Reshaping a minibinder against a response regulator receiver domain

The surface covered by the starting minibinder comprised helices, loops and the C-terminal tail of a response regulator receiver domain protein from Nitrosopumilaceae. All structures and binding effects described here were computed, and none was measured.

Target sequence: MSKKFPIVLIIDDAQKFREFCEFVIKRTTKWIRVYVAKDGLEGLKMYEQYEPDLILLDLNMPKVDGFDVLKYIIKKDKNTKIIVTTSYDDSQENINRVIKLGAISFLAKPMNHIILMKTVSDALYNGKTTGLNNVKSTVSNLH

Starting binder, 64 residues, and the first working design: MSLVEEIAMFMIFILKAQFPDISQEELRKEIIETLKENFEDMKKEGASEEALKEVGDYLKSIEN

A model of the two together, with the target as the first chain:
Amino acid sequence: MSKKFPIVLIIDDAQKFREFCEFVIKRTTKWIRVYVAKDGLEGLKMYEQYEPDLILLDLNMPKVDGFDVLKYIIKKDKNTKIIVTTSYDDSQENINRVIKLGAISFLAKPMNHIILMKTVSDALYNGKTTGLNNVKSTVSNLH
Amino acid sequence: MSLVEEIAMFMIFILKAQFPDISQEELRKEIIETLKENFEDMKKEGASEEALKEVGDYLKSIEN
């Protein structure tokens, strides 16, 4: 019953990014739940509490190393979908490291709402650009 | 494709993923309801007249 709607957890110390993700996802659908955590410790507590289907994880957070958060979650469930959010300051070495540790991909900040929703939808529903193309014909049929 | 049309594409995609047997009439009804809620929220938040017009025009195009 509780897994009827997938859950996205945003673990990022940037308030603007957390607000952006909440705003965009909630405006697009009421069938995806969004939780936000301001740091790694809060993120791990929410991970245990909500069992999210997708995690957007920032590496550059105070207090708890984002690499340690990633390792902890993957160790508990290697199939947890984790996308690491990166900035211009993130090294290619760190990006390669998170993929080796088990992140499914990375997502560069800043991004617009289209890139965010495509990333989230693809991860949650194993969707492809083909799925959105099929929806395009359905949109025209709404009239 | 306009911004509101792109949002509607994601609405449809997610609805079909969550409710595979959803009819086109139910899809249309749910999309209209969601866009109306967004429109009212946009007004409360002080969205630009251009943004409000874009959503409003799209709603008119699918409500009739």

The I14T/A17V design showed far poorer predicted binding. In the binder's first helix, Ile14 had packed against target Thr29 and Tyr125, and Ala17 against the same tyrosine. The design could not be placed reliably on the target, but threonine offers less nonpolar surface, and valine may have crowded the ring.

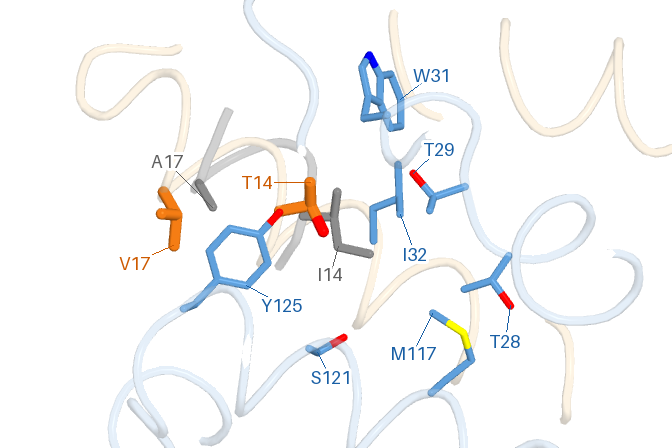
I14T/A17V near target Thr29 and Tyr125, with old side chains gray, new ones orange and target residues blue. Throughout, dashed lines are the polar contacts of just the one model drawn; the description keeps to bonds found in a majority of the models.

M1S/E6L/F19A merited a look because it impaired modelled binding. Binder Met1 had rested on target Lys136, Glu6 on Ile114, and the loop residue Phe19 on Trp31. No dependable complex emerged, though alanine could hardly cover a tryptophan as phenylalanine had.

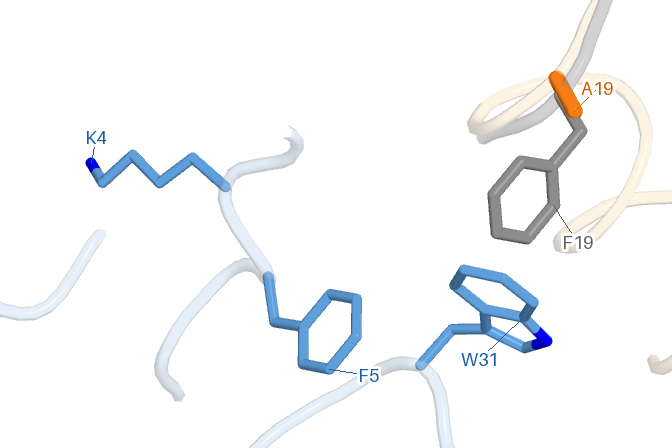
F19A with target Lys4, Phe5 and Trp31.

In the computational screen, L15I/N38Q was predicted to weaken binding. Binder Leu15 had packed on target Trp31, while Asn38, in the second helix, hydrogen-bonded to the backbone of target Arg27. The new arrangement was uncertain, but even conservative changes in branching or length can spoil a close fit.

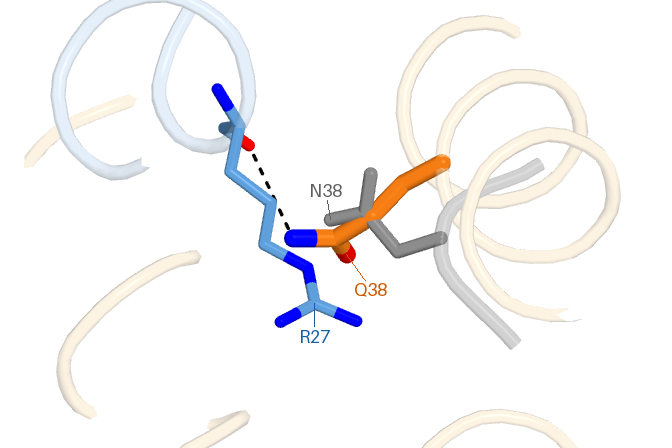
N38Q beside target Arg27.

With E30L/M42N, the predicted interaction was undermined. Binder Glu30 had formed a salt bridge with target Lys30 and leaned on Trp31, whereas Met42 only grazed Arg27. Leucine cannot pair with a charge, a possible explanation that the unsettled model could not confirm.

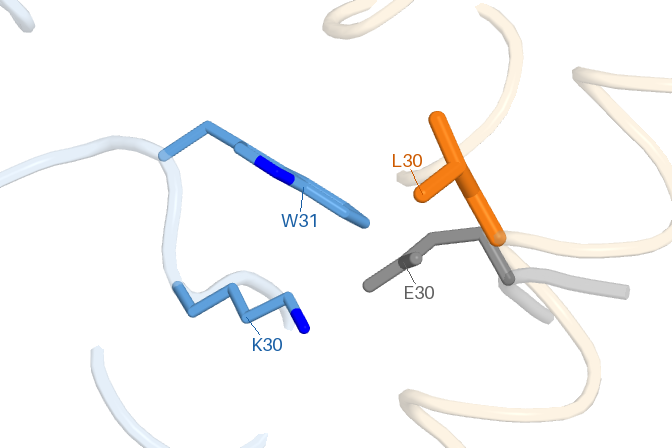
E30L with target Lys30 and Trp31.

The L3D/E5H/A17G design showed better predicted binding and became the working design. At binder position 3, packing on target His113 dwindled to a light touch, and position 5 had no lasting contact before or after. Gly17 only brushed target Tyr125, where alanine had packed. Elsewhere, binder Ile7 gained packing on target His113, Ile14 on Ser121, and Ser61 a hydrogen bond to His143. Smaller side chains may have let the helix settle differently, though no single change could be credited.

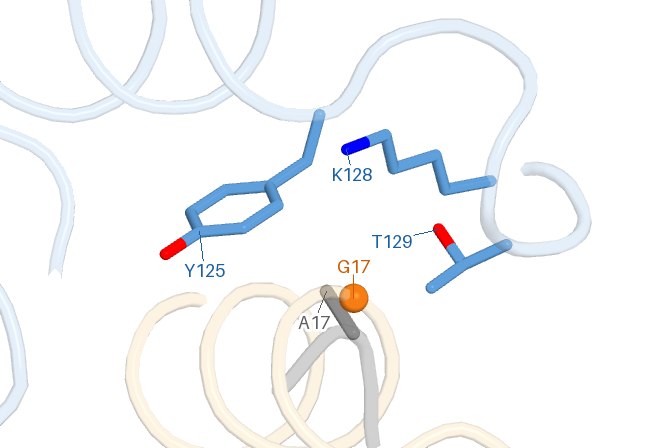
A17G with target Tyr125, Lys128 and Thr129.

K16L/L27S/E45N was notable because it severely impaired modelled binding. Binder Lys16 had hydrogen-bonded to target Thr138, which Leu27 skimmed, and Glu45 had formed a salt bridge with target Arg27. The complex was poorly defined, but the new side chains could supply neither that hydrogen bond nor that charge pair.

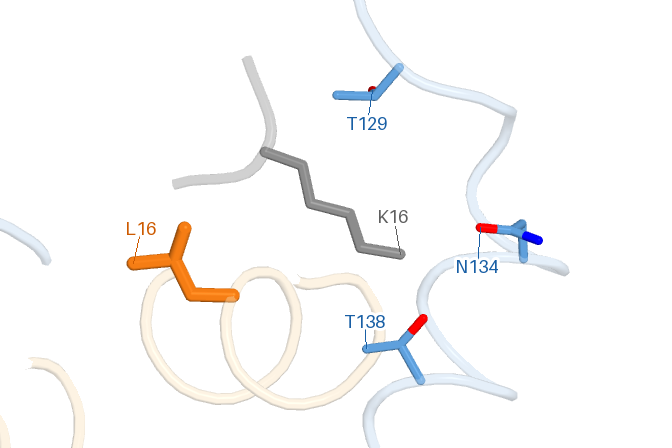
K16L, overlaid on the earlier design's pose, with target Thr129, Asn134 and Thr138.

I7W/M11T/E45Y was predicted to weaken binding greatly, leaving no credible placement. Binder Ile7 had nestled among target Thr28, His113 and Ile114, with Met11 also against Thr28. Tryptophan may have been too bulky and threonine too short, while tyrosine removed the charge facing target Arg27.

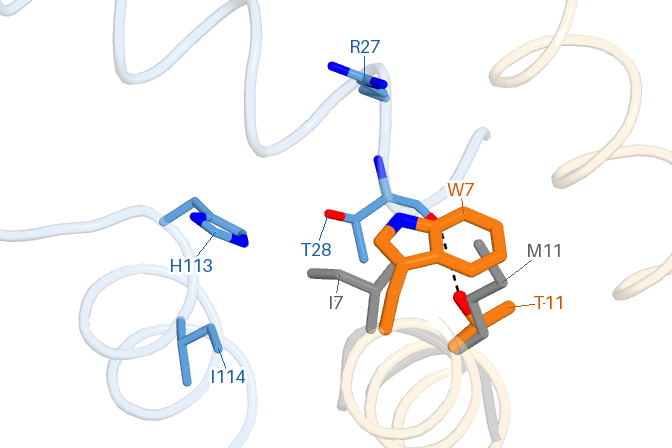
I7W/M11T with target Arg27, Thr28, His113 and Ile114.

With G17N/I62S, the computed interaction was badly undermined. Binder Gly17 had lain close to target Tyr125, and Ile62, in the third helix, had packed on Leu142 and His143 of the target's tail. Crowding at one site and lost nonpolar contact at the other were both plausible, though no firm structure was obtained.

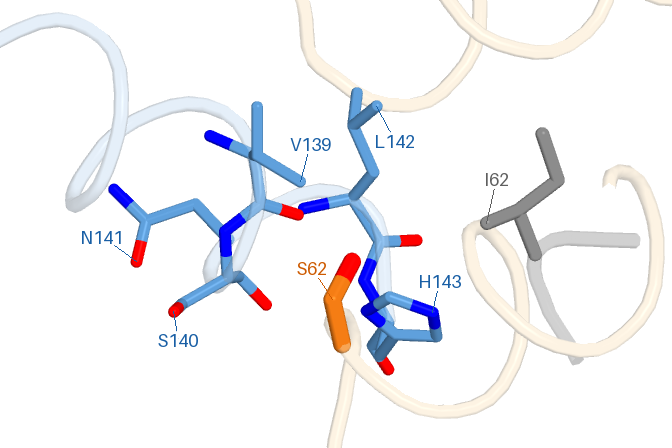
I62S, overlaid on the earlier design's pose, with target Val139 through His143.

The Q24N/R28P/E33Y design showed much poorer predicted binding and an uncertain placement. In the binder's second helix, Gln24 had grazed the target's tail, Arg28 had packed on target Leu142, and Glu33 had formed a salt bridge with target Lys30. Proline, lacking a backbone amide hydrogen, may have distorted the helix, and tyrosine carried no matching charge.

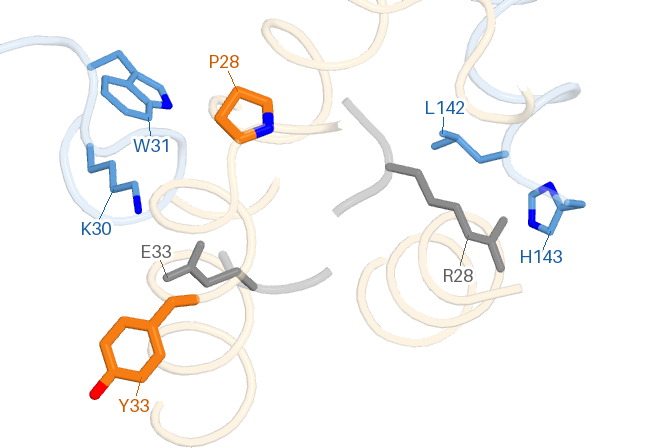
R28P/E33Y, overlaid on the earlier design's pose, with target Lys30, Trp31, Leu142 and His143.

K16S/E33Y deserved attention because it sharply impaired modelled binding. No reliable complex resulted, but binder Ser16 was probably too short to reach target Thr138 as lysine had, and the charge opposite target Lys30 was again gone. A large predicted loss thus did not require the proline, although Tyr33 was never tested alone.

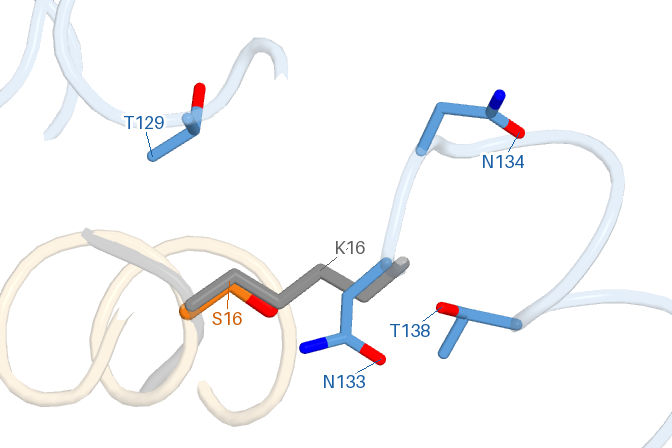
K16S with target Thr129, Asn133, Asn134 and Thr138.

In the screen, F10K/F13K/S61L was predicted to weaken binding drastically. Binder Phe10 had covered target Ile114, Met117 and Lys118, and Phe13 had packed on Ser121, Tyr125, Thr129 and Val135. The new geometry was unresolved, but burying lysines is costly, especially near another positive charge. Binder Leu61 also lacked serine's hydroxyl for bonding to target His143.

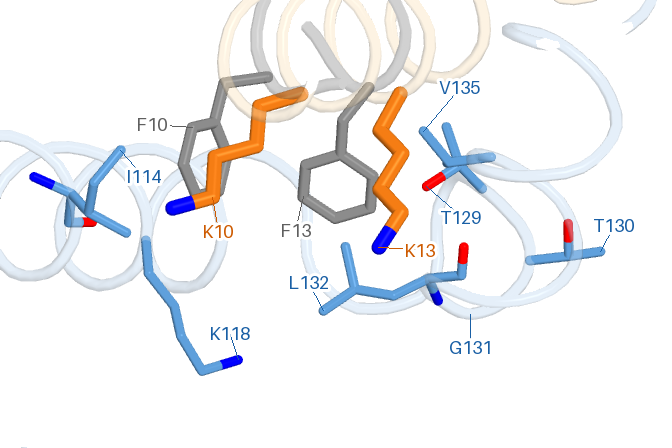
F10K/F13K, overlaid on the earlier design's pose, with target residues including Ile114, Lys118 and Val135.

With M1D/F10Y/I14H, the predicted interaction was weakened and its geometry left in doubt. Binder Met1 no longer had a steady contact, but Ile14 had sat among target Thr29, Ile32, Ser121 and Tyr125. A polar histidine there, or an added hydroxyl on the binder ring facing target Met117, may have suited these sheltered sites poorly.

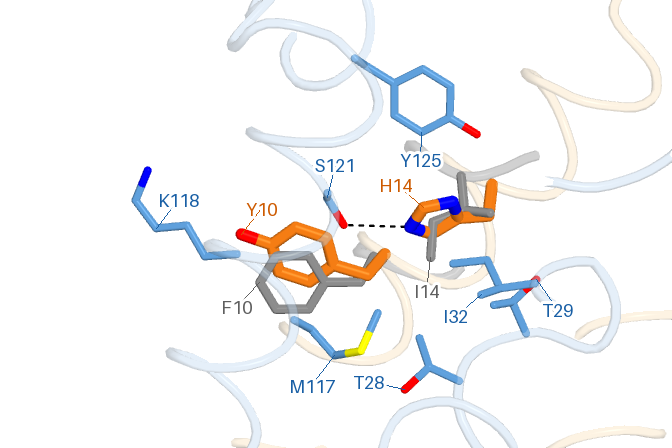
F10Y/I14H with target residues including Ile32, Met117 and Tyr125.

The E6A/T34W design showed far poorer predicted binding, with no trustworthy complex. Binder Glu6 had packed on target Ile114, and Thr34 had lightly touched Arg27 and Thr28. Alanine offered less packing surface, and the space beside position 34 may have been too narrow for tryptophan.

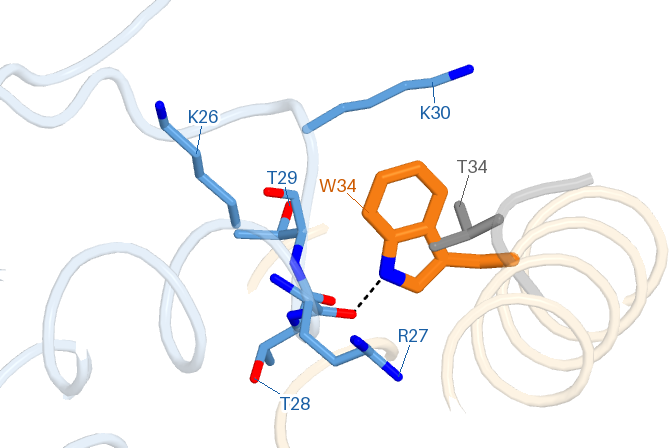
T34W with target Lys26 through Lys30.

M9Y/D41E was of interest because it left modelled binding about the same, and it was not kept. Binder Met9 had packed on target Val135, Lys136 and Val139, of which tyrosine retained only Val135. Binder Glu41 brushed target Arg27 as aspartate had. The lost tail contacts apparently mattered little.

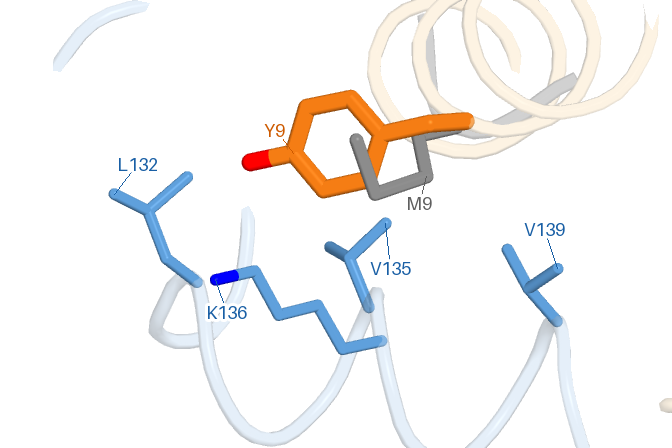
M9Y with target Leu132, Val135, Lys136 and Val139.

F13V/Y58F was predicted to strengthen binding, and this became the working design. Binder Val13 kept target Tyr125 and Val135 but gave up Ser121 and Thr129, while Phe58 only skimmed target His143, on which tyrosine had packed. Binder Ile14 lost its packing on target Ser121, as did Ile31 on Leu142 and Ile62 on His143. The contacts did not explain the gain, but a large ring was evidently dispensable at position 13.

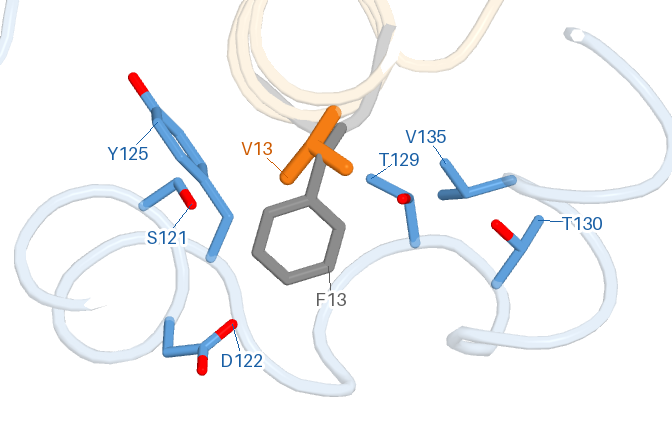
F13V with target residues including Ser121, Tyr125 and Val135.

With M11K/F19N/E45D, the computed interaction was severely undermined, and no clear placement survived. Binder Met11, by then only grazing target Thr28, became charged, and the ring against target Trp31 became a small amide. Binder Asp45 kept its charge but may have fallen short of target Arg27.

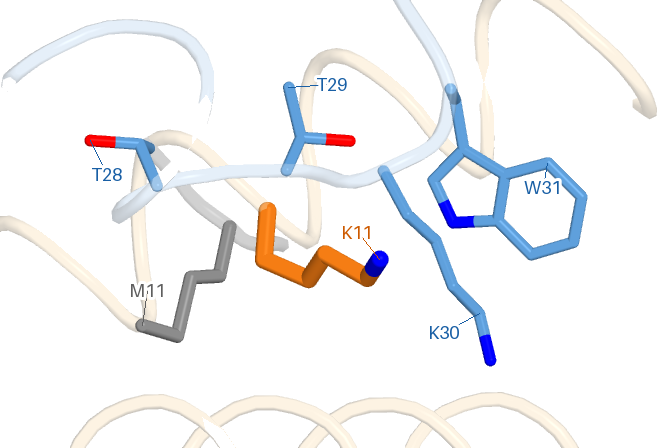
M11K with target Thr28, Thr29, Lys30 and Trp31.

The Q18M/F19K design showed poorer predicted binding. Binder Gln18 had hydrogen-bonded to target Tyr125 and the backbone of Lys4, and through its own backbone to Lys3. Methionine made none of these bonds, packing instead on target Phe5, Pro6 and Trp31. Binder Lys19 lost Trp31, and although Glu30 gained packing there, Ile7 lost target His113. The added packing apparently did not make up for these losses.

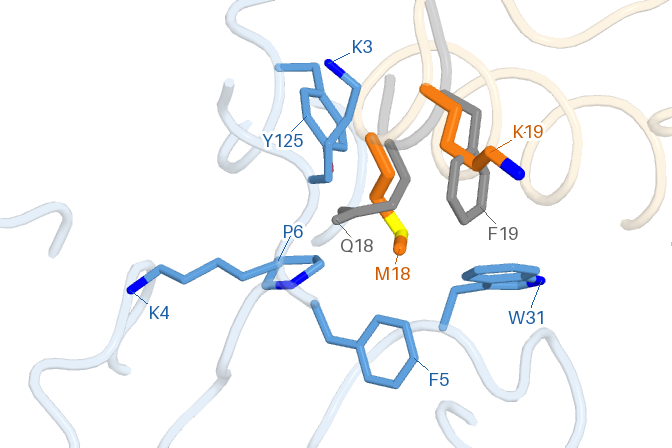
Q18M/F19K with target Lys3 through Pro6, Trp31 and Tyr125.

F10I/V13Q/I31V was worth examining because it improved modelled binding, and it became the working design. Binder Gln13 traded valine's packing on target Tyr125 and Val135 for hydrogen bonds to Ser121 and Asp122, a hydroxyl and carboxylate well suited to an amide. Binder Ile10 kept target Met117 and Lys118 but released Ile114, on which binder Asp3 now packed. Binder Ile14 regained target Ser121, whereas Val31 lost a faint contact with Leu142, Ile12 lost Val139, and Gln18 its bond to Lys3. The new hydrogen bonds plausibly helped, though their effect was not isolated.

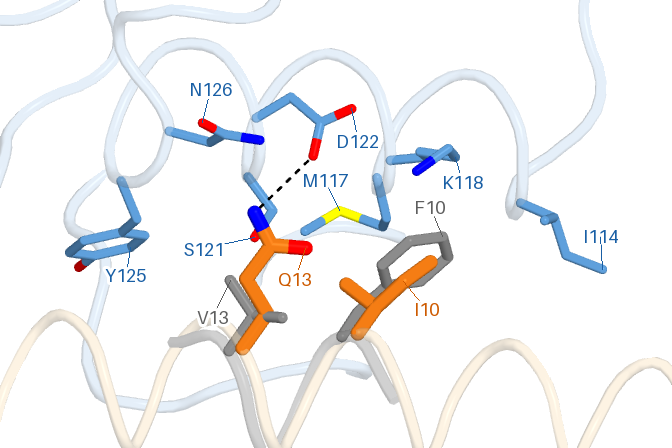
F10I/V13Q with target residues including Met117, Ser121 and Asp122.

In the screen, L15F/F19V/D41E was predicted to weaken binding greatly. Binder Phe15 still packed on target Trp31, but Val19 scarcely reached it. Binder Glu41 gained a salt bridge with target Arg27, and Gln18 added packing on Pro6, Trp31 and Tyr125, so the contacts only partly explained the result. Because D41E had appeared in a neutral design, suspicion fell on the changes beside Trp31.

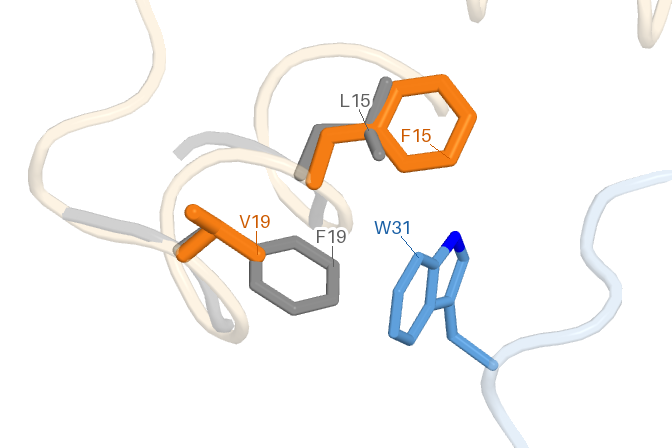
L15F/F19V beside target Trp31, with the old binder overlaid on the new pose.

The best design overall therefore carried L3D/E5H/F10I/F13Q/A17G/I31V/Y58F. It had a confidently modelled interface and far better predicted binding than the start.

Final binder: MSDVHEIAMIMIQILKGQFPDISQEELRKEVIETLKENFEDMKKEGASEEALKEVGDFLKSIEN

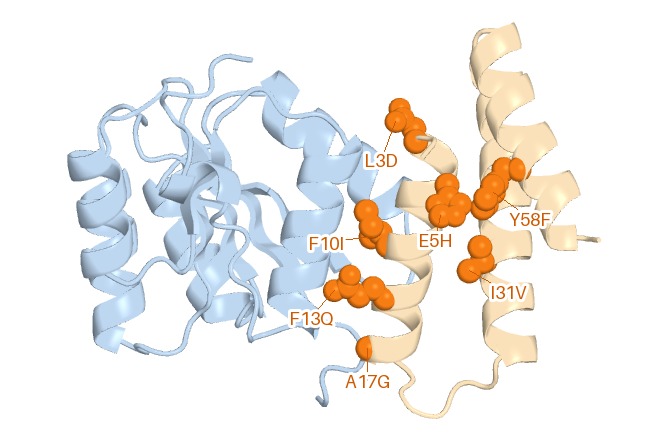
The final complex, with the target pale blue, the binder pale orange and side chains differing from the start as orange spheres.

For this target, the predictions favored a binder whose first helix presented a nonpolar stripe: Ile7 against target His113 and Ile114, Ile10 against Met117 and Lys118, Met11 against Thr28, and Ile14 among Thr29, Ile32, Ser121 and Tyr125. Binder Asp3 and Glu6 flanked target Ile114, and Leu15 and Phe19 covered Trp31. Neutral amides suited the polar sites, with binder Gln13 bonding to target Ser121 and Asp122, Gln18 to Tyr125 and the Lys4 backbone, and Asn38 to the Arg27 backbone. Binder Glu45 supplied a long acidic partner for that arginine, while contacts with the target's tail faded as predicted binding improved.

Since changes always came in groups, the cautions remained inferences. The predictions disfavored polar or charged replacements at binder positions 10, 11 and 14, tryptophan at 7 or 34, proline in the second helix, and valine or asparagine in place of a tiny residue at 17. They also argued against giving up the ring at 19, the glutamates at 33 and 45, or the lysine at 16.